# Fitting an antibody to the helical face of a DUF1476 protein

The binder covers a largely helical surface where acidic side chains lie among aromatic rings and a methionine. This surface belongs to a DUF1476 domain-containing protein from an unclassified Rhizobium, and the binder is an antibody Fv. All structures and outcomes here are model predictions, so experiments might show something different.

Target sequence: MPPHTAALRREPADDVDNDNIRARRNALMAHWAAERLALSAWEIAAYAEMLHAVDHEEPGDADVLRQLKADFAERGVAIDERELESALRTCHKQALRETWCTD

Starting design: VH: QVQLQESGPGLVAPSQSLSITCTVSGFSRTFSIENWVRQPPGKGLEWLGMIRPSGSTTYNSALKSRLSISKDNSKSQVFLKMNSLHTDDTARYYCARYNFKQYFYWGQGTTVTVSS VL: DIVLTQSPASLSASVGETVTITCRASGNVDEDLAWYQQKQGKSPQLLVYYADKLADGVPSRFSGSGSGTQYSLKINSLQPDDFGSYYCQHNEDLRLTFGGGTKLEIK

Here is the predicted structure of the unmutated complex.
């Protein structure tokens, strides 16, 4: 994809595209968490919605990670923060691939 | 231990509005969905609506035009408002909290009678 | 929207008997179906979730079963404390639906 041709003017980094990418990442993270937390389908939808709502105000991912840690503790599922951070990075990479390649 | 307590007006005249407050004790930062359910005397359970952690709401479609659910996280309170009351709205009103593993933790409910 | 139809609406039985209550959904609910017990003057309490999983503290004489659109709650060896009303419930699309209820009375 040539970087500056008029016919291919796609940039993944503007504010709207970044919010869309993070929304997709948070949905992917909700699905990742669902397997470990035994969430039902309707719980996954509500959980993804919640993760995106908590993700909206701070630089970085601290609020999302804090929410996940609290919910894992509530369910009695052991998790360390490095594993949560790694999963979130993987979900973010996947969201980028999906956004960049969806044409 | 999380506990739920409904507080409402008891007796309300027809055509007026109903306001009920659910107070949640025992703070939790974990995922939860707050629901309102009512039960007319001698009848079954009727779901009214829910509010999710995001603040988004979903309502019983038959009652949607008369319902409003909101919350104040700083006070740990959930609110139900119902407009244009009829005598058929006489019921016990419950707040119910969905938390992981169980579908609902229920309050004891509060009775609202709609009568002249 | 999914409609849940319970049967029977009421049922009389004696202590020690086994009873079965049914719940029919208007469309496939994929085992996302719960059962609640409500004793006279009390709030509802969860018995069964995901069609066949017992909630914590529920005696094993309660059991749920079913798939697709047809679900059942079975109560073996009825105890005096089991009399009351029973409701099935489904969650989908961020909506809740209750069945009409079954009143279980002592004969």

Binder residues are marked heavy or light and numbered sequentially along each chain, not by an antibody scheme. Each variant is compared with its parent, the best design so far.

## Heavy CDR2 and the CDR3 loops

Is heavy Ser56→Arg a predicted upgrade over the parent for binding? Yes, it is an upgrade. Serine in heavy CDR2 hydrogen-bonds to target Glu49, whereas arginine lies against that glutamate and forms a salt bridge. A long, positive side chain plausibly suits this acidic spot, and the substitution is carried forward.

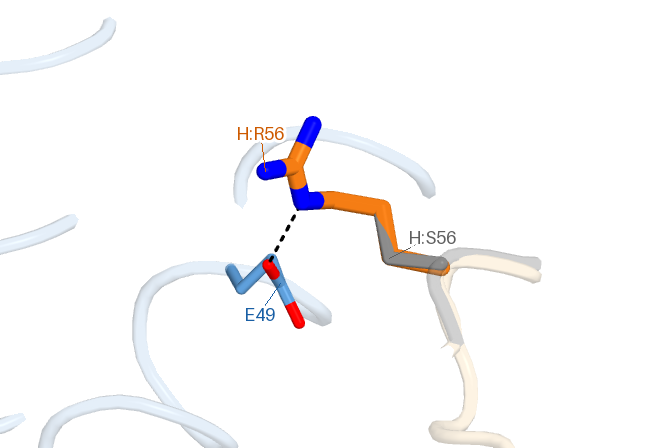
Heavy Ser56→Arg, with the old side chain in gray, the new one in orange and target Glu49 in blue. The close-ups each come from a single predicted structure, whose polar contacts are dashed; the discussion ignores those that don't recur across predictions.

What is the expected affinity change for heavy Phe100→Trp/light Asn91→Trp? A large decrease. In the parent's CDR3 loops, heavy Phe100 rests on target Leu39 and Arg75, and light Asn91 on target Trp42. The variant cannot be placed reliably on the target. The bulky indoles may crowd the interface, but neither can be blamed individually.

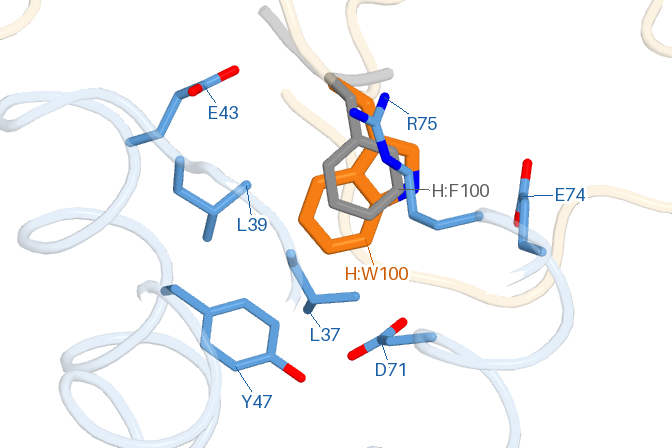
Heavy Phe100→Trp among target residues including Leu39, Tyr47 and Arg75.

## Heavy CDR1 and its neighbours

In the model, does heavy Glu34→Asp tighten or loosen the complex? It loosens it greatly. Neither side chain touches the target steadily, yet nearby heavy Thr30 loses target Ala70 and Asp71, and heavy Phe31 loses its backbone hydrogen bond to Asp71. Heavy Ile33 and Arg52 gain contact with target Ala46. Shortening the acid may act indirectly, by shifting CDR1.

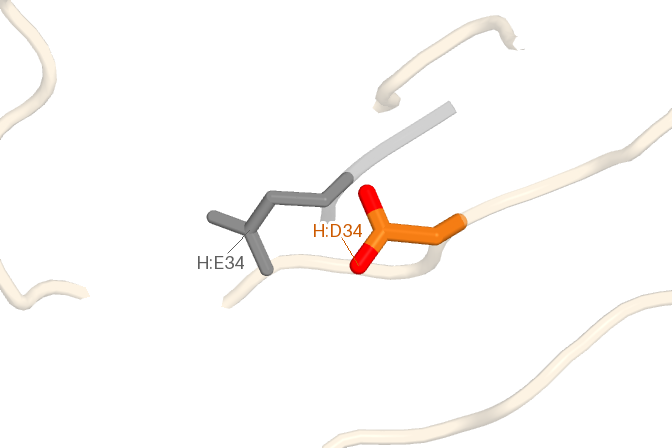
Heavy Glu34→Asp, with no target residue near enough to draw.

Would heavy Phe31→Lys/Tyr98→His/Lys101→Ile be expected to raise or lower binding? Lower it sharply, most likely. Heavy Phe31 sits on target Ala46, Tyr47 and Met50. In CDR3, heavy Tyr98 meets target Trp42 and hydrogen-bonds to Glu43, which heavy Lys101 only grazes. No dependable complex emerges for the variant. Putting a charge on a nonpolar patch is one possible cause among the three changes.

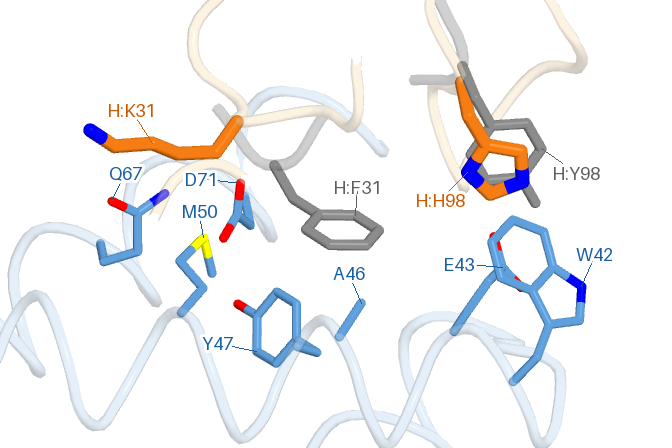
Heavy Phe31→Lys/Tyr98→His overlaid on the parent's pose, near target Trp42, Glu43, Tyr47 and Met50.

Does heavy Arg29→Lys/light Glu92→Asp reduce the binder's predicted hold? No, the hold becomes firmer. Heavy Arg29 only brushes target Gln67 in the parent, while lysine makes a backbone hydrogen bond to it. Light position 92, in CDR3, has no steady contact before or after. Better seating of heavy CDR1 may contribute, though the two effects cannot be separated. Both substitutions are kept.

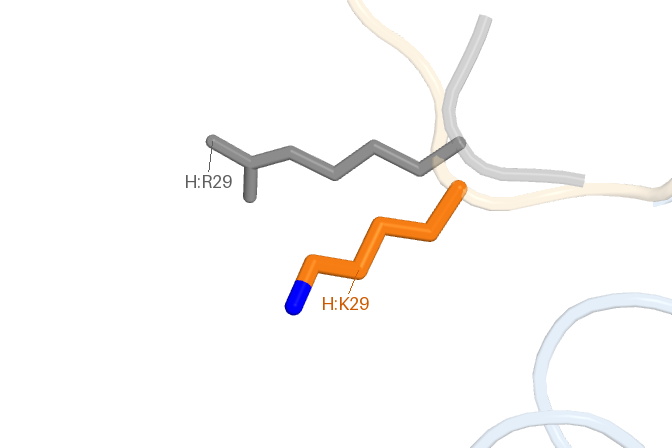
Heavy Arg29→Lys, with no target residue within drawing range.

## Around target Ser40, Trp42 and Glu49

What verdict does the model give heavy Arg56→Ser/light Tyr50→Glu? Strongly unfavourable; binding goes far down. The substitutions remove the arginine paired with target Glu49 and the light CDR2 ring resting on target Ser40, leaving the variant's placement uncertain. Heavy Ser56 allows a defined complex in the starting design, so the new glutamate probably adds to the harm, perhaps through repulsion from this acidic face.

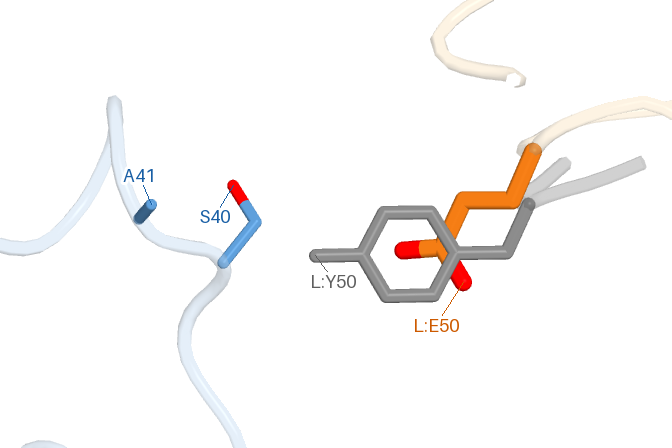
Light Tyr50→Glu beside target Ser40 and Ala41.

Is heavy Tyr98→Phe/light Leu94→Asp an upgrade in computed binding? No, it is a downgrade. Phenylalanine preserves the ring's contacts with target Trp42 and Glu43. In light CDR3, aspartate gives up leucine's contact with Trp42, and elsewhere heavy Arg52 stops packing against target Glu49. Lost nonpolar cover on the tryptophan is a reasonable explanation, although the missing hydroxyl could also matter.

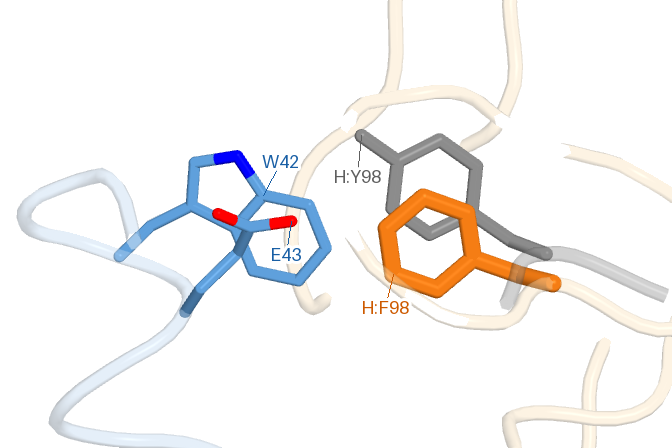
Heavy Tyr98→Phe beside target Trp42 and Glu43.

What affinity change is expected for light Asn91→Ile/Leu94→Trp? A decrease. Both positions still touch target Trp42, and the new tryptophan also reaches target Ala46 and Glu49. However, light Asp32 loses its hydrogen bond to Trp42, heavy Arg52 and Phe100 lose packing against target Glu49 and Asp71 respectively, and heavy Lys101 approaches the similarly charged target Arg75. The added bulk seems to unsettle the wider fit.

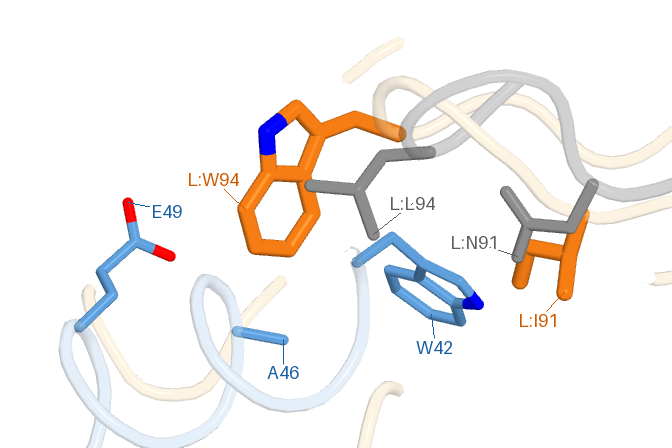
Light Asn91→Ile/Leu94→Trp with target Trp42, Ala46 and Glu49.

## Around target Met50, Asp71 and Arg75

Does heavy Asn99→Thr/heavy Phe100→Leu/light Leu96→Phe tighten or loosen the modelled complex? It loosens it severely. Among these CDR3 residues in the parent, heavy Asn99 skims target Glu74, heavy Phe100 lies against target Leu39, Asp71 and Arg75, and light Leu96 makes no lasting contact. The variant has no trustworthy bound arrangement, so contacts cannot identify the cause.

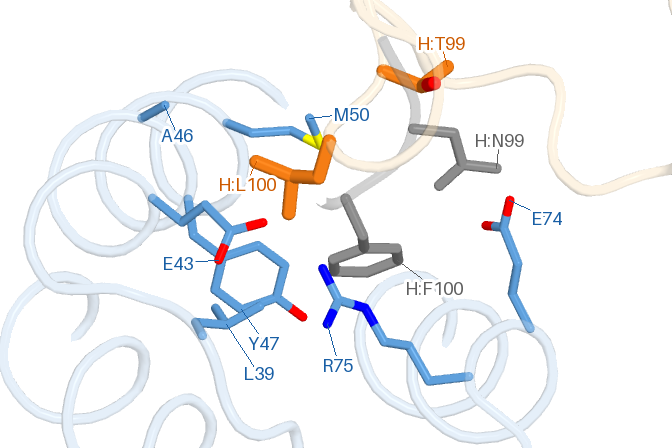
Heavy Asn99→Thr/Phe100→Leu near target Leu39, Glu74 and Arg75.

Relative to the parent, would heavy Ser32→His/Pro53→Ser/Phe100→Leu be expected to raise or lower binding? Raise it, most likely. Heavy position 32 still lacks steady contact, and serine at 53 touches target Met50 as proline does. Leucine gives up target Leu39, keeps Asp71 and Arg75, and adds a backbone hydrogen bond to Arg75. Heavy Thr30 also gains a hydrogen bond to target Glu74.

The loops may settle better against this helix, but no single substitution earns the credit. All three are carried forward. Evidently heavy Leu100 is acceptable in this company, despite its presence in the preceding variant.

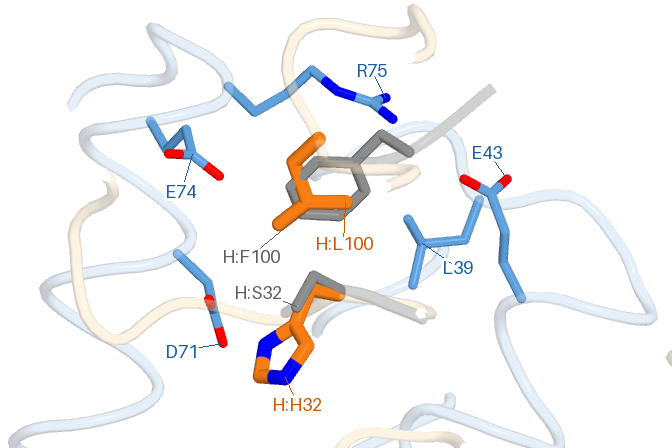
Heavy Ser32→His/Phe100→Leu with target Leu39, Asp71, Glu74 and Arg75.

Does heavy Thr30→Lys weaken the predicted hold on the target? Yes, the hold is much reduced. Threonine nestles against target Ala70, Asp71 and Glu74, hydrogen-bonding to the last. Lysine instead reaches target Met50 and Gln67 and forms a salt bridge with Glu57, while heavy Leu100 shifts its packing from target Arg75 to Glu74. The new charge pair apparently cannot replace threonine's compact fit.

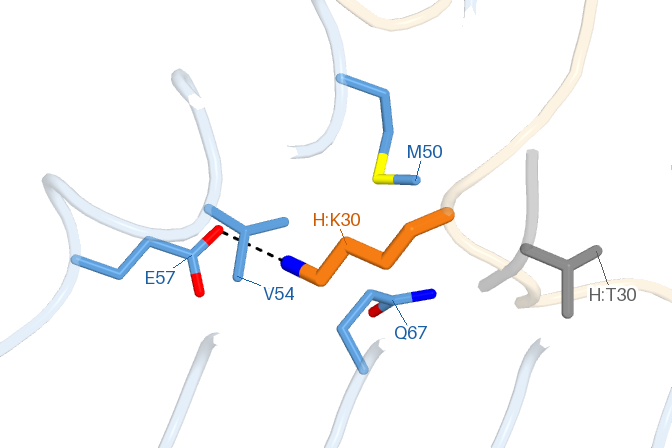
Heavy Thr30→Lys with the parent overlaid on the new pose, near target Met50, Glu57 and Gln67.

What is the predicted verdict on heavy Phe31→Arg? Very unfavourable; binding falls steeply. Phenylalanine covers target Ala46, Tyr47 and Met50 and makes a backbone hydrogen bond to Asp71. With arginine, the model finds no convincing fit. This lone substitution agrees with the earlier variant carrying lysine here: the patch appears to prefer a nonpolar ring to a positive charge.

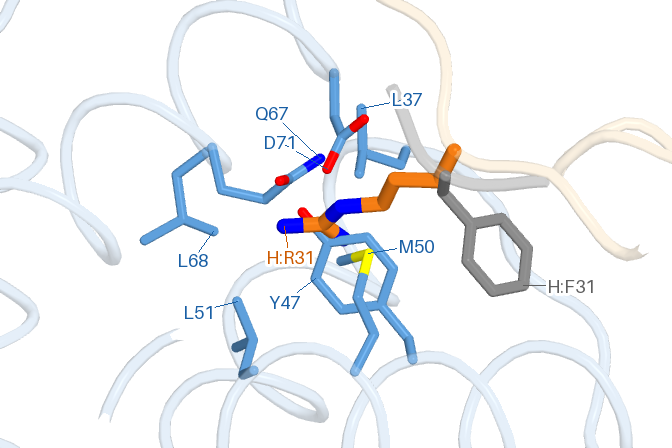
Heavy Phe31→Arg overlaid on the parent's pose, near target Tyr47, Met50 and Asp71.

## Across the heavy-chain loops

Is heavy Thr30→Ser/Ser53→Gly/Ser54→Asp an upgrade in modelled binding? No, it is a major downgrade. The first two substitutions trim side chains that touch the target around Asp71 and at Met50. The third puts an acid where serine hydrogen-bonds to target Glu49. Lost packing and charge repulsion are both plausible, but the variant's position is too uncertain to tell.

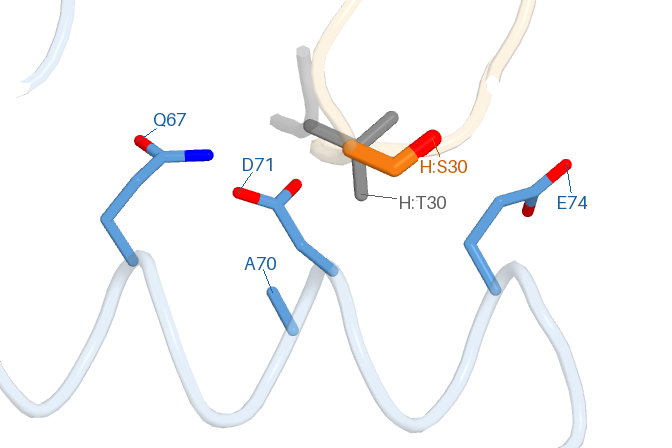
Heavy Thr30→Ser with target Gln67, Ala70, Asp71 and Glu74.

How is affinity expected to change with heavy Arg52→Gln/heavy Ser53→Leu/light Leu94→Asn? It decreases. Glutamine touches target Ala46 in place of arginine's salt bridge to Glu49, and heavy Ser54 loses its hydrogen bond to that glutamate. Heavy Leu53 keeps contact with target Met50, while light Asn94 only grazes target Trp42 and Ala46. Poorer engagement of both Glu49 and Trp42 could explain the decline.

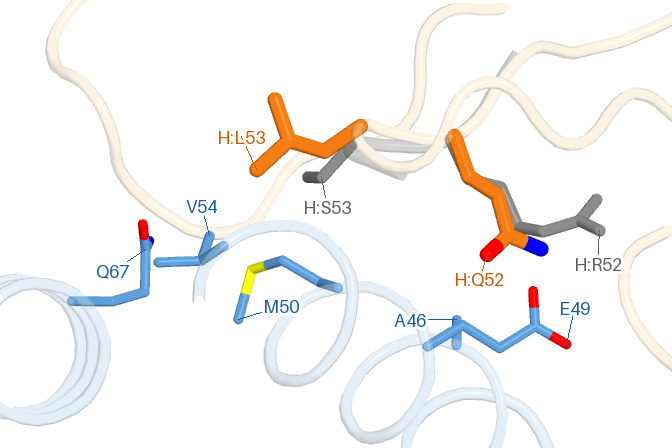
Heavy Arg52→Gln/Ser53→Leu near target Ala46, Glu49 and Met50.

In the model, does heavy Asn99→Arg tighten or loosen the complex? It loosens it. Asparagine has only marginal contact with target Glu74, and arginine gains a backbone hydrogen bond to target Arg75. Yet heavy Leu100 loses its own bond to Arg75 and its contact with target Asp71, and heavy Lys101 leaves Glu74. The larger residue seems to rearrange CDR3 at its neighbours' expense.

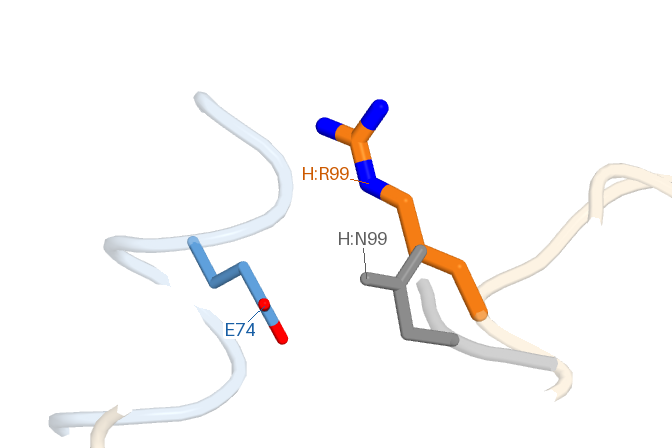
Heavy Asn99→Arg beside target Glu74.

Would heavy Lys29→Val/Tyr98→Lys/Gln102→Tyr be expected to raise or lower binding? Lower it greatly, most likely. In the parent, heavy Lys29 has a backbone hydrogen bond to target Gln67, heavy Tyr98 engages target Trp42 and Glu43, and heavy Gln102 has no stable contact. No reliable complex is found for the variant. Losing the ring beside Trp42 is a plausible cause, though it is not tested alone.

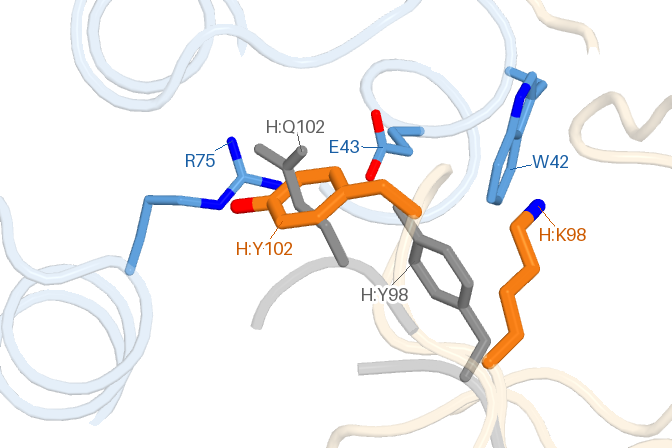
Heavy Tyr98→Lys/Gln102→Tyr overlaid on the parent's pose, with target Trp42, Glu43 and Arg75.

## The whole interface

The best design carries heavy Arg29→Lys/Ser32→His/Pro53→Ser/Ser56→Arg/Phe100→Leu and light Glu92→Asp. It is predicted to bind far better than the starting design, with a confidently modelled interface.

Final design: VH: QVQLQESGPGLVAPSQSLSITCTVSGFSKTFHIENWVRQPPGKGLEWLGMIRSSGRTTYNSALKSRLSISKDNSKSQVFLKMNSLHTDDTARYYCARYNLKQYFYWGQGTTVTVSS VL: DIVLTQSPASLSASVGETVTITCRASGNVDEDLAWYQQKQGKSPQLLVYYADKLADGVPSRFSGSGSGTQYSLKINSLQPDDFGSYYCQHNDDLRLTFGGGTKLEIK

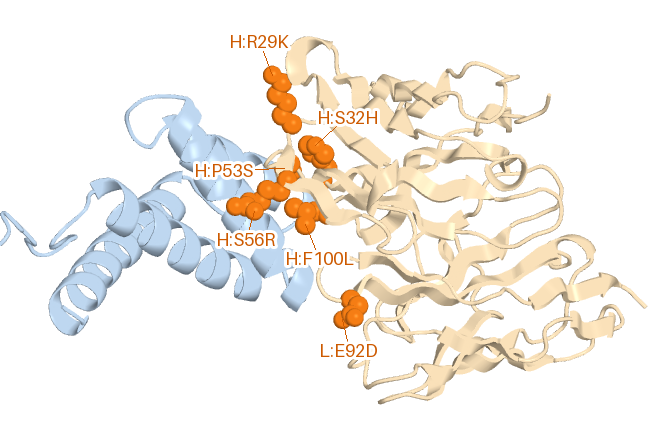
The final complex, with the target in pale blue, the binder in pale orange and side chains that differ from the start as orange spheres.

The predictions favor positive charges and hydrogen-bond donors around target Glu49, supplied by heavy Arg52, Ser54 and Arg56. Arginine at heavy 56 is the only gain shown in isolation, although in the final complex it simply lies against Glu49 while heavy Arg52 holds the salt bridge.

They also favor aromatic rings at heavy 31, over target Ala46, Tyr47 and Met50, and at heavy 98, beside target Trp42 and Glu43. Nonpolar heavy Ile33 and light Leu94 help surround Trp42, together with polar light Asp32 and Asn91. Along the target stretch from Gln67 to Arg75, the preferred arrangement is a compact threonine at heavy 30, with backbone hydrogen bonds at heavy Lys29 and Leu100.

The predictions argue against positive side chains at heavy 30, 31 and 99, and against shortening heavy Glu34, even though it has no steady target contact. Less certainly, because the evidence comes from combined substitutions, they disfavor tryptophans at heavy 100 or light 91 and 94, and new acids at heavy 54 or light 50 and 94.